Client: Here is the target, a bacterial HK97 gp10 family phage protein: MIQIVMQWNGQEVSKALEDEAWRLLMLATNIVRNHAIALCSKPAKRIRVRRTRDTSRGKKGSQYTIFRGSRPGEPPQVRRGFGRKSIDMELSRESLTTQLGVRRNAAYMAYLEVGTGRIRPRPWLLPALEMSQGQLRALRIR

And here is the starting minibinder, 74 residues long: ELDLEIYLRIGDRLRLIHSFRDREAARRALRSGDRAALERIRARRRERARRFAREQGIDPSTVSVNENLSWYLQ

Structure prediction before any mutation:
């Protein structure tokens, strides 16, 4: 399980201030979520290769297309949209807390973020937060 | 002042990535080179992060905090 957890950490406040804190928290969470979805939505890169021999599908020297997978450090590529569909939010107005990420049922997305012994990192969640920083800094209590 | 704090959670571990609390104090301390003020801000962030970990049922001793405050200047 990997998540960004956002919390409004204020003292006891009026009902109106709580509503504003919740509005800002929802905006912040959606800003990061939208960047994470966009990073996981890039199409696979197409590469043209030449046949090195005659085959049933073409003669030597003819070209065909393959799809290159993402490189280490690049976000995961969209193939069937499964990766971005695994991005989820949990919202708690009571604790003024939101969580954005993936749960155990999409653990491969966590492995992509941090890497494993077999998989070099392909971060998508922390870069989304980094892309959001300017927008988050612009948020204001009205 | 915006009281938003942002954590990365991996399993049962938390890391405080950003805090918008104390933004103006942190900016002043960074610009003036006030190392004592910066350390007071870091101490408050660690205390808040540990408190939040307890609320989340996470061992506070395992929580980490991003100690780099220079992002406040961006």
């Amino acid at each position: 399980m990997i998540q960004i957890v956002m919390q409004w950490n204020g003292q006891e406040v009026s009902k109106a201030l709580e509503d504003e804190a919740w509005r800002l928290l929802m905006l912040a969470t959606n800003i990061v979520r939208n960047h994470a979805i966009a990073l996981c939505s890039k199409p696979a890169k197409r590469i043209r290769v030449r046949r090195t021999r005659d085959t049933s599908r073409g003669k030597k020297g003819s070209q065909y297309t393959i799809f290159r997978g993402s490189r280490p450090g690049e976000p995961p590529q969209v193939r069937r949209g499964f990766g971005r569909k695994s991005i989820d939010m949990e919202l708690s107005r009571e604790s003024l807390t939101t969580q954005l990420g993936v749960r155990r049922n999409a653990a491969y997305m966590a492995y992509l973020e941090v890497g494993t012994g077999r998989i070099r990192p392909r971060p998508w969640l922390l870069p989304a937060l980094e892309m959001s920083q300017g927008q988050l800094r612009a948020l204001r209590i009205r | 002042e915006l009281d938003l704090e942002i954590y990365l959670r991996i399993g049962d571990r938390l890391r405080l990535i950003h805090s918008f609390r104390d933004r103006e104090a942190a900016r002043r301390a960074l610009r003036s080179g006030d190392r004592a003020a910066l350390e007071r801000i870091r101490a408050r962030r660690r205390e808040r992060a540990r408190r939040f970990a307890r609320e989340q049922g996470i061992d506070p001793s395992t929580v980490s905090v991003n100690e780099n405050l220079s992002w406040y200047l961006q």

Where do they meet?

Consultant: The binder's first strand pairs with the target's N-terminal strand, while nearby side chains reach target helix residues, including L126, L129 and Q133. All the structures and binding effects we discuss are computed predictions, not laboratory measurements.

Client: Binder R9, in that first strand, rests against target M1 and shares a backbone hydrogen bond with Q3. True or false: R9W boosts affinity.

Consultant: False; predicted affinity falls sharply, and the mutant has no reliable placement. The bulky indole may not fit beside the paired strands.

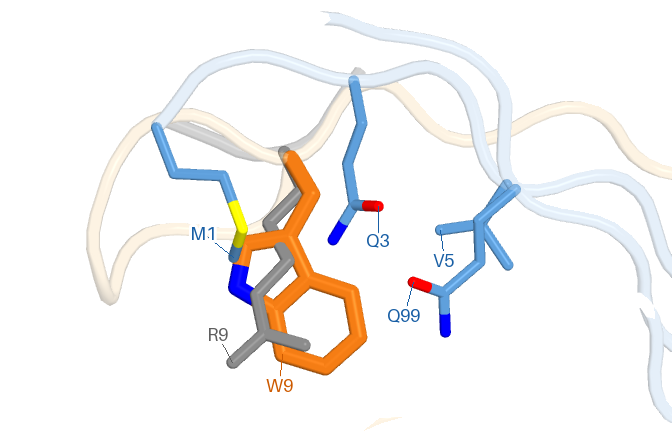
R9W, with the old side chain gray, the new one orange, and target M1, Q3, V5 and Q99 blue. In every panel, a dashed line is a polar contact in that particular model; only those that persist from model to model count as bonds in the text.

Client: Besides R9's contacts, binder I6 touches target M6 and L129, and loop residue G11 bonds to target M1's backbone. After I6V+R9F+G11Y, how well does it bind?

Consultant: Far less well, by prediction, with no dependable pose. An aromatic at position 9 is again a suspect, but any of the three changes could be responsible.

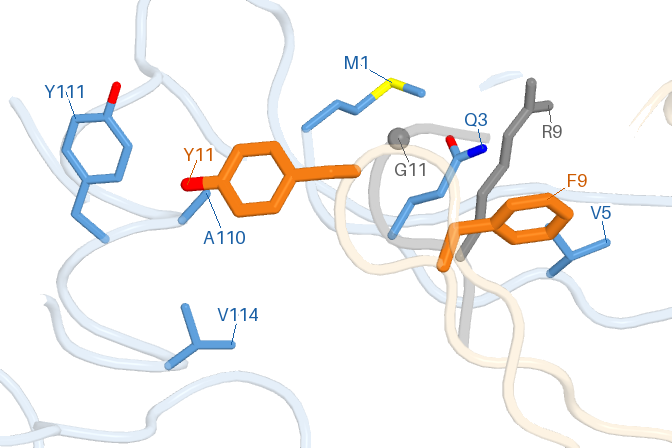
R9F and G11Y near target M1, Q3, Y111 and V114.

Client: H18, on the binder's second strand, touches and hydrogen-bonds to target Q133. Would H18Y help or hurt?

Consultant: Neither, really, in the prediction, so the starting design remains the incumbent. The tyrosine lies against target R137, while binder F20 loses target L136 and R137. Gains and losses may cancel.

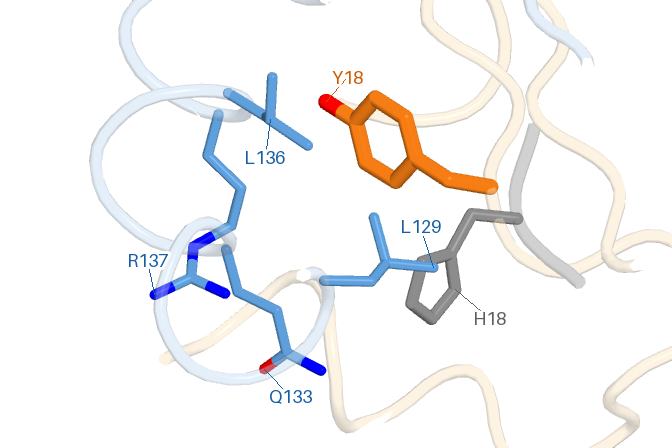
H18Y with target L129, Q133, L136 and R137.

Client: Binder Y7 pairs its backbone with target V5. With Y7Q, would binding suffer?

Consultant: Yes, predicted binding suffers badly, and no convincing complex forms. Glutamine could make the same backbone bond, so the ring may be supporting the strand.

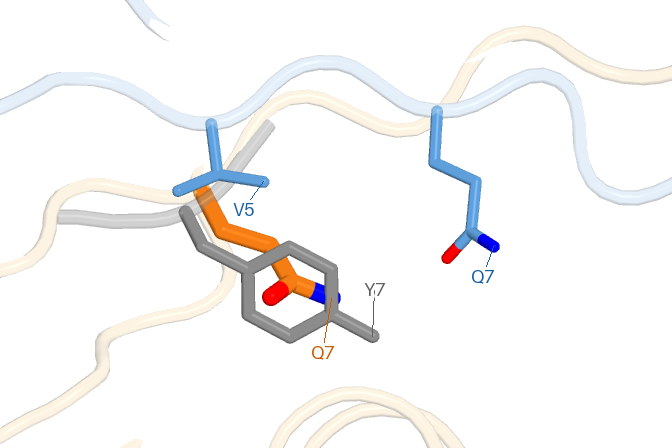
Y7Q beside target V5 and Q7.

Client: Would Y7I, at that same spot opposite target V5, hurt the grip?

Consultant: Yes, the modelled grip is far weaker and the placement uncertain. Isoleucine favors strands, so tyrosine apparently supplies something more, which its interface contacts don't reveal.

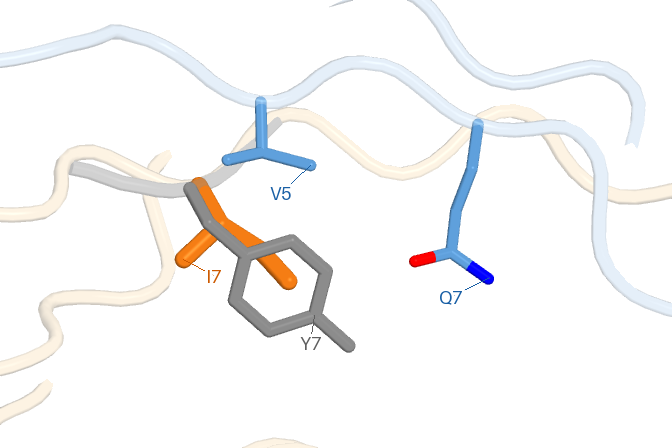
Y7I beside target V5 and Q7.

Client: In the binder's loops, L2 touches target W8 and L24, and F20 touches target L136 and R137. Strand residue L8 meets target I2, I4 and L126. Would L2F+L8F+F20I tighten or loosen the grip?

Consultant: Loosen it, the prediction says. Binder F2 adds target L139 and I141, and F8 trades target L126 for Q3, E113 and L125, but I20 only grazes target L136. Losing that ring may outweigh the gains, though the changes aren't separated.

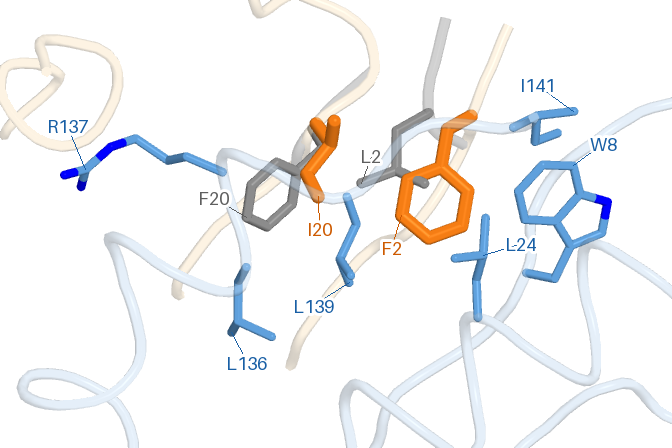
L2F and F20I with target W8, L24, L136 and R137.

Client: Binder L2 meets target W8 and L24, E5 bonds to target Q7 and N9, and F52, on the second helix, covers target V5 and Q7. True or false: L2F+E5S+F52A raises affinity.

Consultant: False; computed affinity drops. Binder S5 keeps both bonds, but F2 holds only target W8, and A52 hardly reaches target Q7. Uncovering the target strand is one plausible cost.

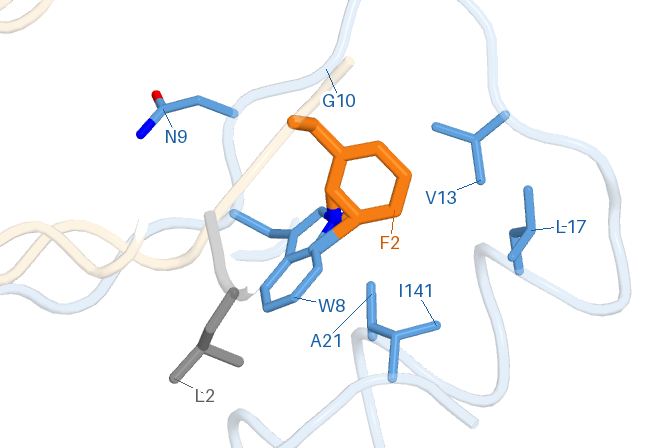
L2F near target W8, V13 and L17, with the old binder laid onto the new pose.

Client: Binder E1 brushes target I141, E5 bonds to target Q7 and N9, and R9 meets target M1 and Q3. How well does E1K+E5D+R9K bind?

Consultant: Better, by prediction, and it becomes the incumbent. Binder K1 stays peripheral, D5 keeps both bonds, and K9 keeps its backbone pairing while leaning on target V5 instead of M1. Smaller side chains may suit the paired strands, but no single change can take the credit.

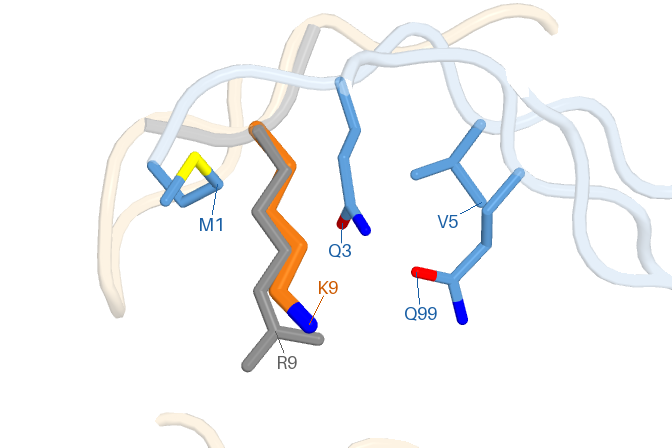
R9K with target M1, Q3, V5 and Q99.

Client: Binder D5 now makes those bonds to target Q7 and N9. Would D5N help or hurt?

Consultant: It is predicted to hurt greatly. Asparagine loses both bonds and merely skims target V5 and Q7. The two residues are similar in size, so the charge or hydrogen-bonding pattern probably matters.

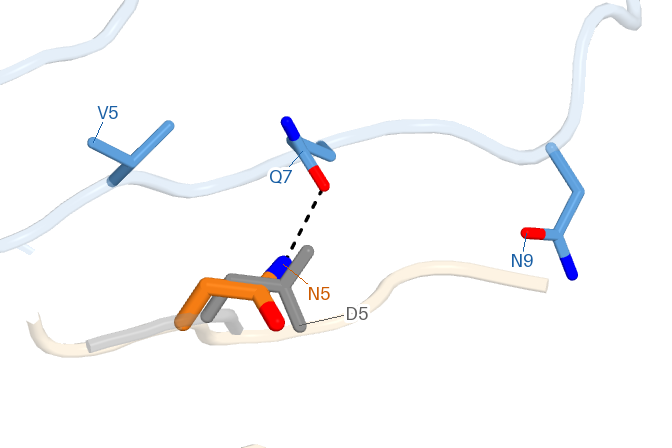
D5N near target V5, Q7 and N9.

Client: Binder F20 lies against target L136 and R137. Would binding suffer with F20R?

Consultant: Yes, it is expected to. Arginine bonds to target R137's backbone but gives up the ring's packing, and binder I17 loses target L129. A hydrogen bond seems a poor substitute for nonpolar contact here, especially beside another positive charge.

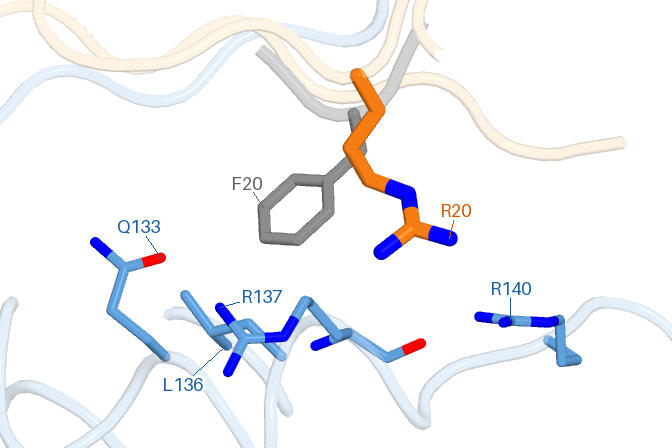
F20R with target Q133, L136, R137 and R140.

Client: Binder F52 covers target V5 and Q7. Would the F52S mutant hurt the grip?

Consultant: Yes, it weakens in the model. Serine hydrogen-bonds to target Q7 but leaves V5, and binder I6 loses target M6. That surface likely prefers a large hydrophobic cover.

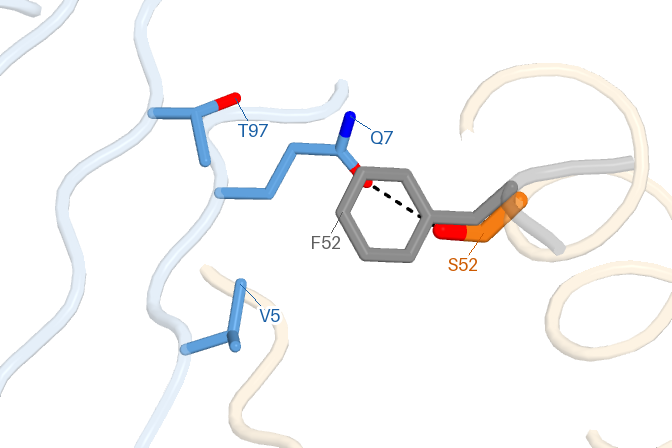
F52S facing target V5, Q7 and T97.

Client: Back to binder D5, bonded to target Q7 and N9. Would D5F tighten or loosen things?

Consultant: Loosen them, as modelled. The backbone bond survives and the ring rests on target N9, but N9 loses its hydrogen bonds from binder positions 5 and 21. This corner appears to need a polar partner.

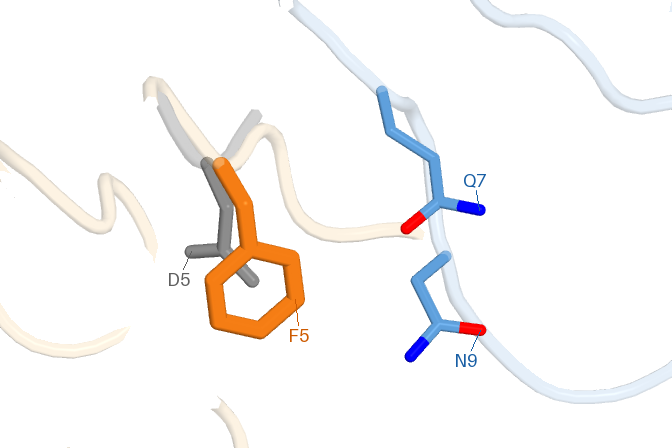
D5F beside target Q7 and N9.

Client: True or false: F52Y, adding a hydroxyl to the ring over target V5 and Q7, boosts affinity.

Consultant: False; predicted affinity goes down. Tyrosine keeps target Q7 but, like serine, loses V5. The hydroxyl may displace the ring from that nonpolar contact.

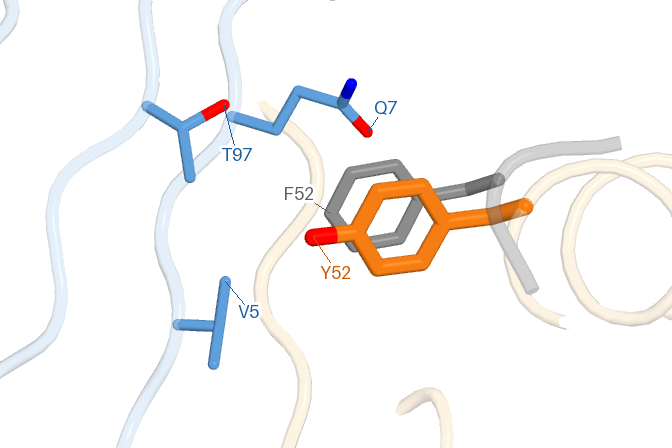
F52Y facing target V5, Q7 and T97.

Client: Along the binder's first strand, D5 bonds to target Q7 and N9, K9 meets target Q3 and V5, and I10 touches target I2. How well does D5S+K9R+I10V bind?

Consultant: Less well than the incumbent, by prediction. Serine and valine keep their predecessors' partners, while arginine returns from target V5 to M1. That fits a preference for lysine without proving it.

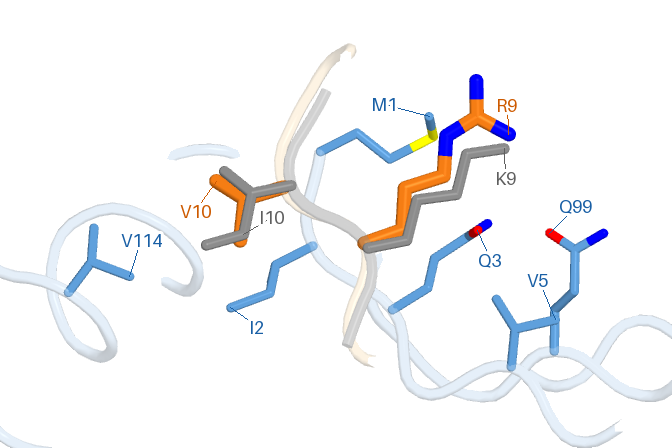
K9R and I10V with target M1, I2, Q3 and V5.

Client: In the incumbent, H18 touches target L129 and bonds to Q133. Would H18Y help or hurt in this setting?

Consultant: Help, according to the prediction, and this mutant takes over. Tyrosine lies across target L129 and Q133, keeping the hydrogen bond, and binder E55 and W71 gain bonds to target Q7 and R137, respectively. The same change was neutral before, so E1K+E5D+R9K may have altered how the ring meets the helix.

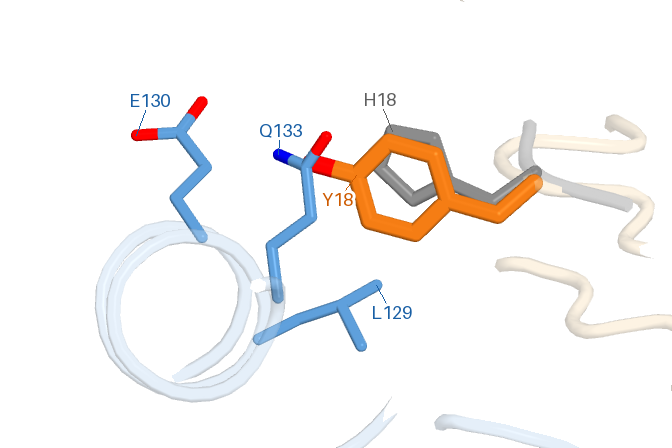
H18Y with target L129, E130 and Q133.

Client: Binder loop residue D3 touches target W8 and G10 and pairs with N9's backbone. Would D3I hurt the grip?

Consultant: Yes, the computed grip weakens. Isoleucine retains only the backbone bond, and binder Y18 loses target L129 and its bond to Q133. A branched hydrophobe may reshape the loop and shift the binder.

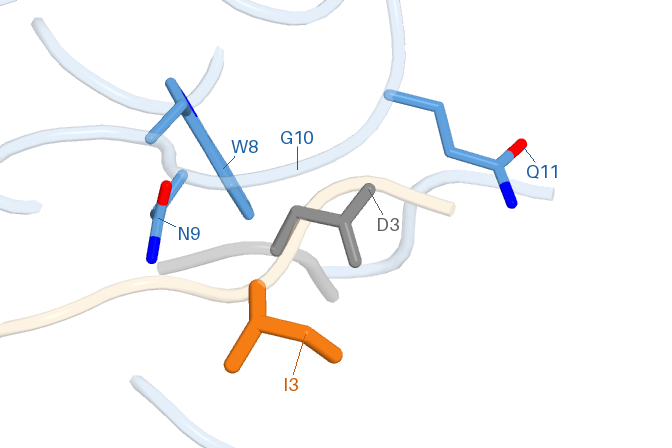
D3I near target W8, N9, G10 and Q11.

Client: I17, on the binder's second strand, sits against target L129. Would I17L tighten or loosen the grip?

Consultant: Tighten it, in the model, making this the incumbent. Leucine only brushes target I4, L126 and L129, but binder L8 regains target L126 and Y18 bonds to target E130, while binder W71 leaves target R137. The benefit may come from letting neighbors settle.

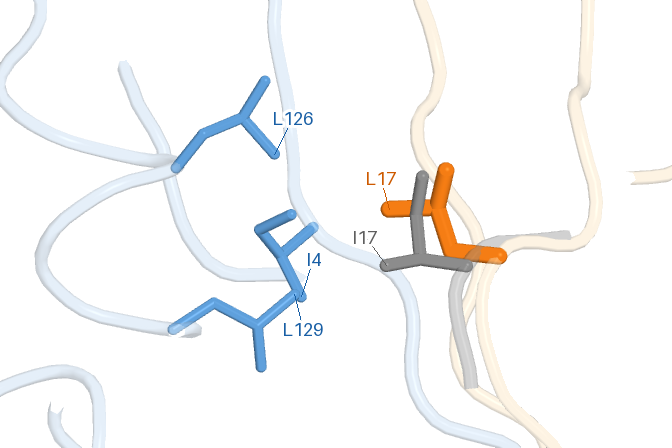
I17L among target I4, L126 and L129.

Client: Binder L4, on the first strand, lightly contacts target M6, Q7, W8, L25 and A28. True or false: L4R raises affinity.

Consultant: False; predicted affinity plunges, and no trustworthy pose emerges. Those light contacts are mostly nonpolar, so arginine probably brings a charge where little can compensate for it.

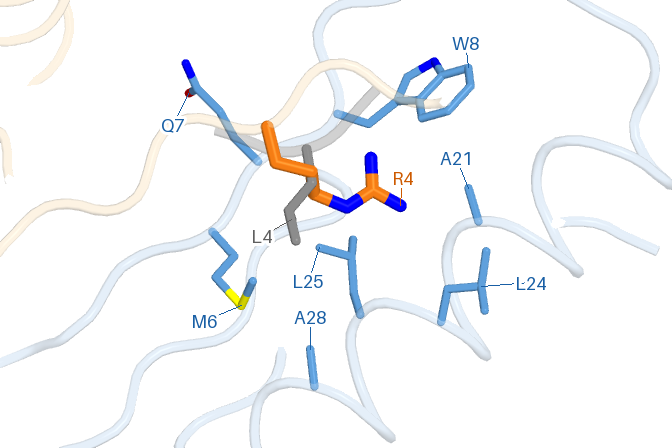
L4R among target M6, W8, L24, L25 and A28.

Client: W71, on the binder's third helix, now has no consistent target contact. After W71S, how well does it bind?

Consultant: Less well, by prediction. Serine makes no lasting contact either, and binder Y18 loses its bond to target E130. Direct contacts don't explain this; tryptophan may support the binder's own fold.

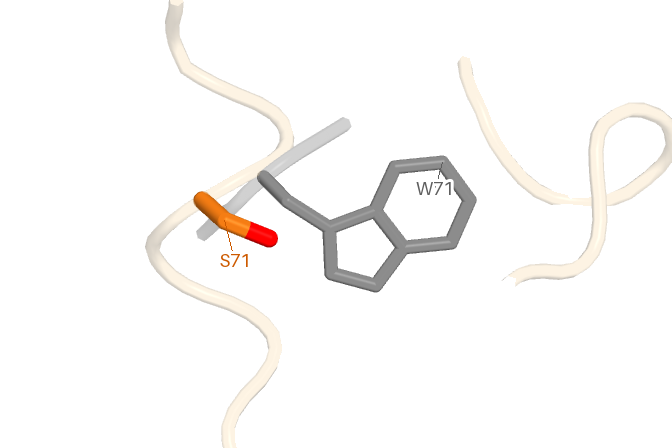
W71S, with no target residue close enough to be drawn.

Client: Which design comes out best overall?

Consultant: The one carrying E1K+E5D+R9K+I17L+H18Y, with a confidently modelled interface and far better predicted binding than the start: KLDLDIYLKIGDRLRLLYSFRDREAARRALRSGDRAALERIRARRRERARRFAREQGIDPSTVSVNENLSWYLQ

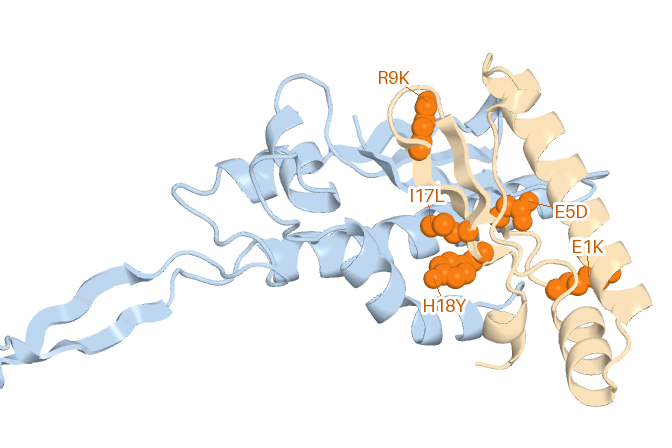
The final complex, with the target pale blue, the binder pale orange and side chains that differ from the start as orange spheres.

Client: So what does this target want from a binder?

Consultant: The predictions favor backbone pairing from binder positions 3, 5, 7, 9 and 11 to target N9, Q7, V5, Q3 and M1. Between those positions, hydrophobic binder L4, I6, L8 and I10 face a nonpolar surface that includes target I2, M6, L126 and L129. Aspartate is favored at 3 and 5, tyrosine at 7, and probably lysine at 9, though lysine is only assessed alongside other changes.

Beyond the strand, they favor phenylalanine at 52 over target V5 and at 20 against target L136 and R137. Leucine at 17 and tyrosine at 18 suit the target surface around L129, with the tyrosine's benefit depending on the rest of the binder.

They argue against a charge at 4, an aromatic at 9, asparagine or phenylalanine at 5, and polar replacements at 20 or 52. They also warn against discarding a large residue such as binder W71 just because it makes little contact with the target.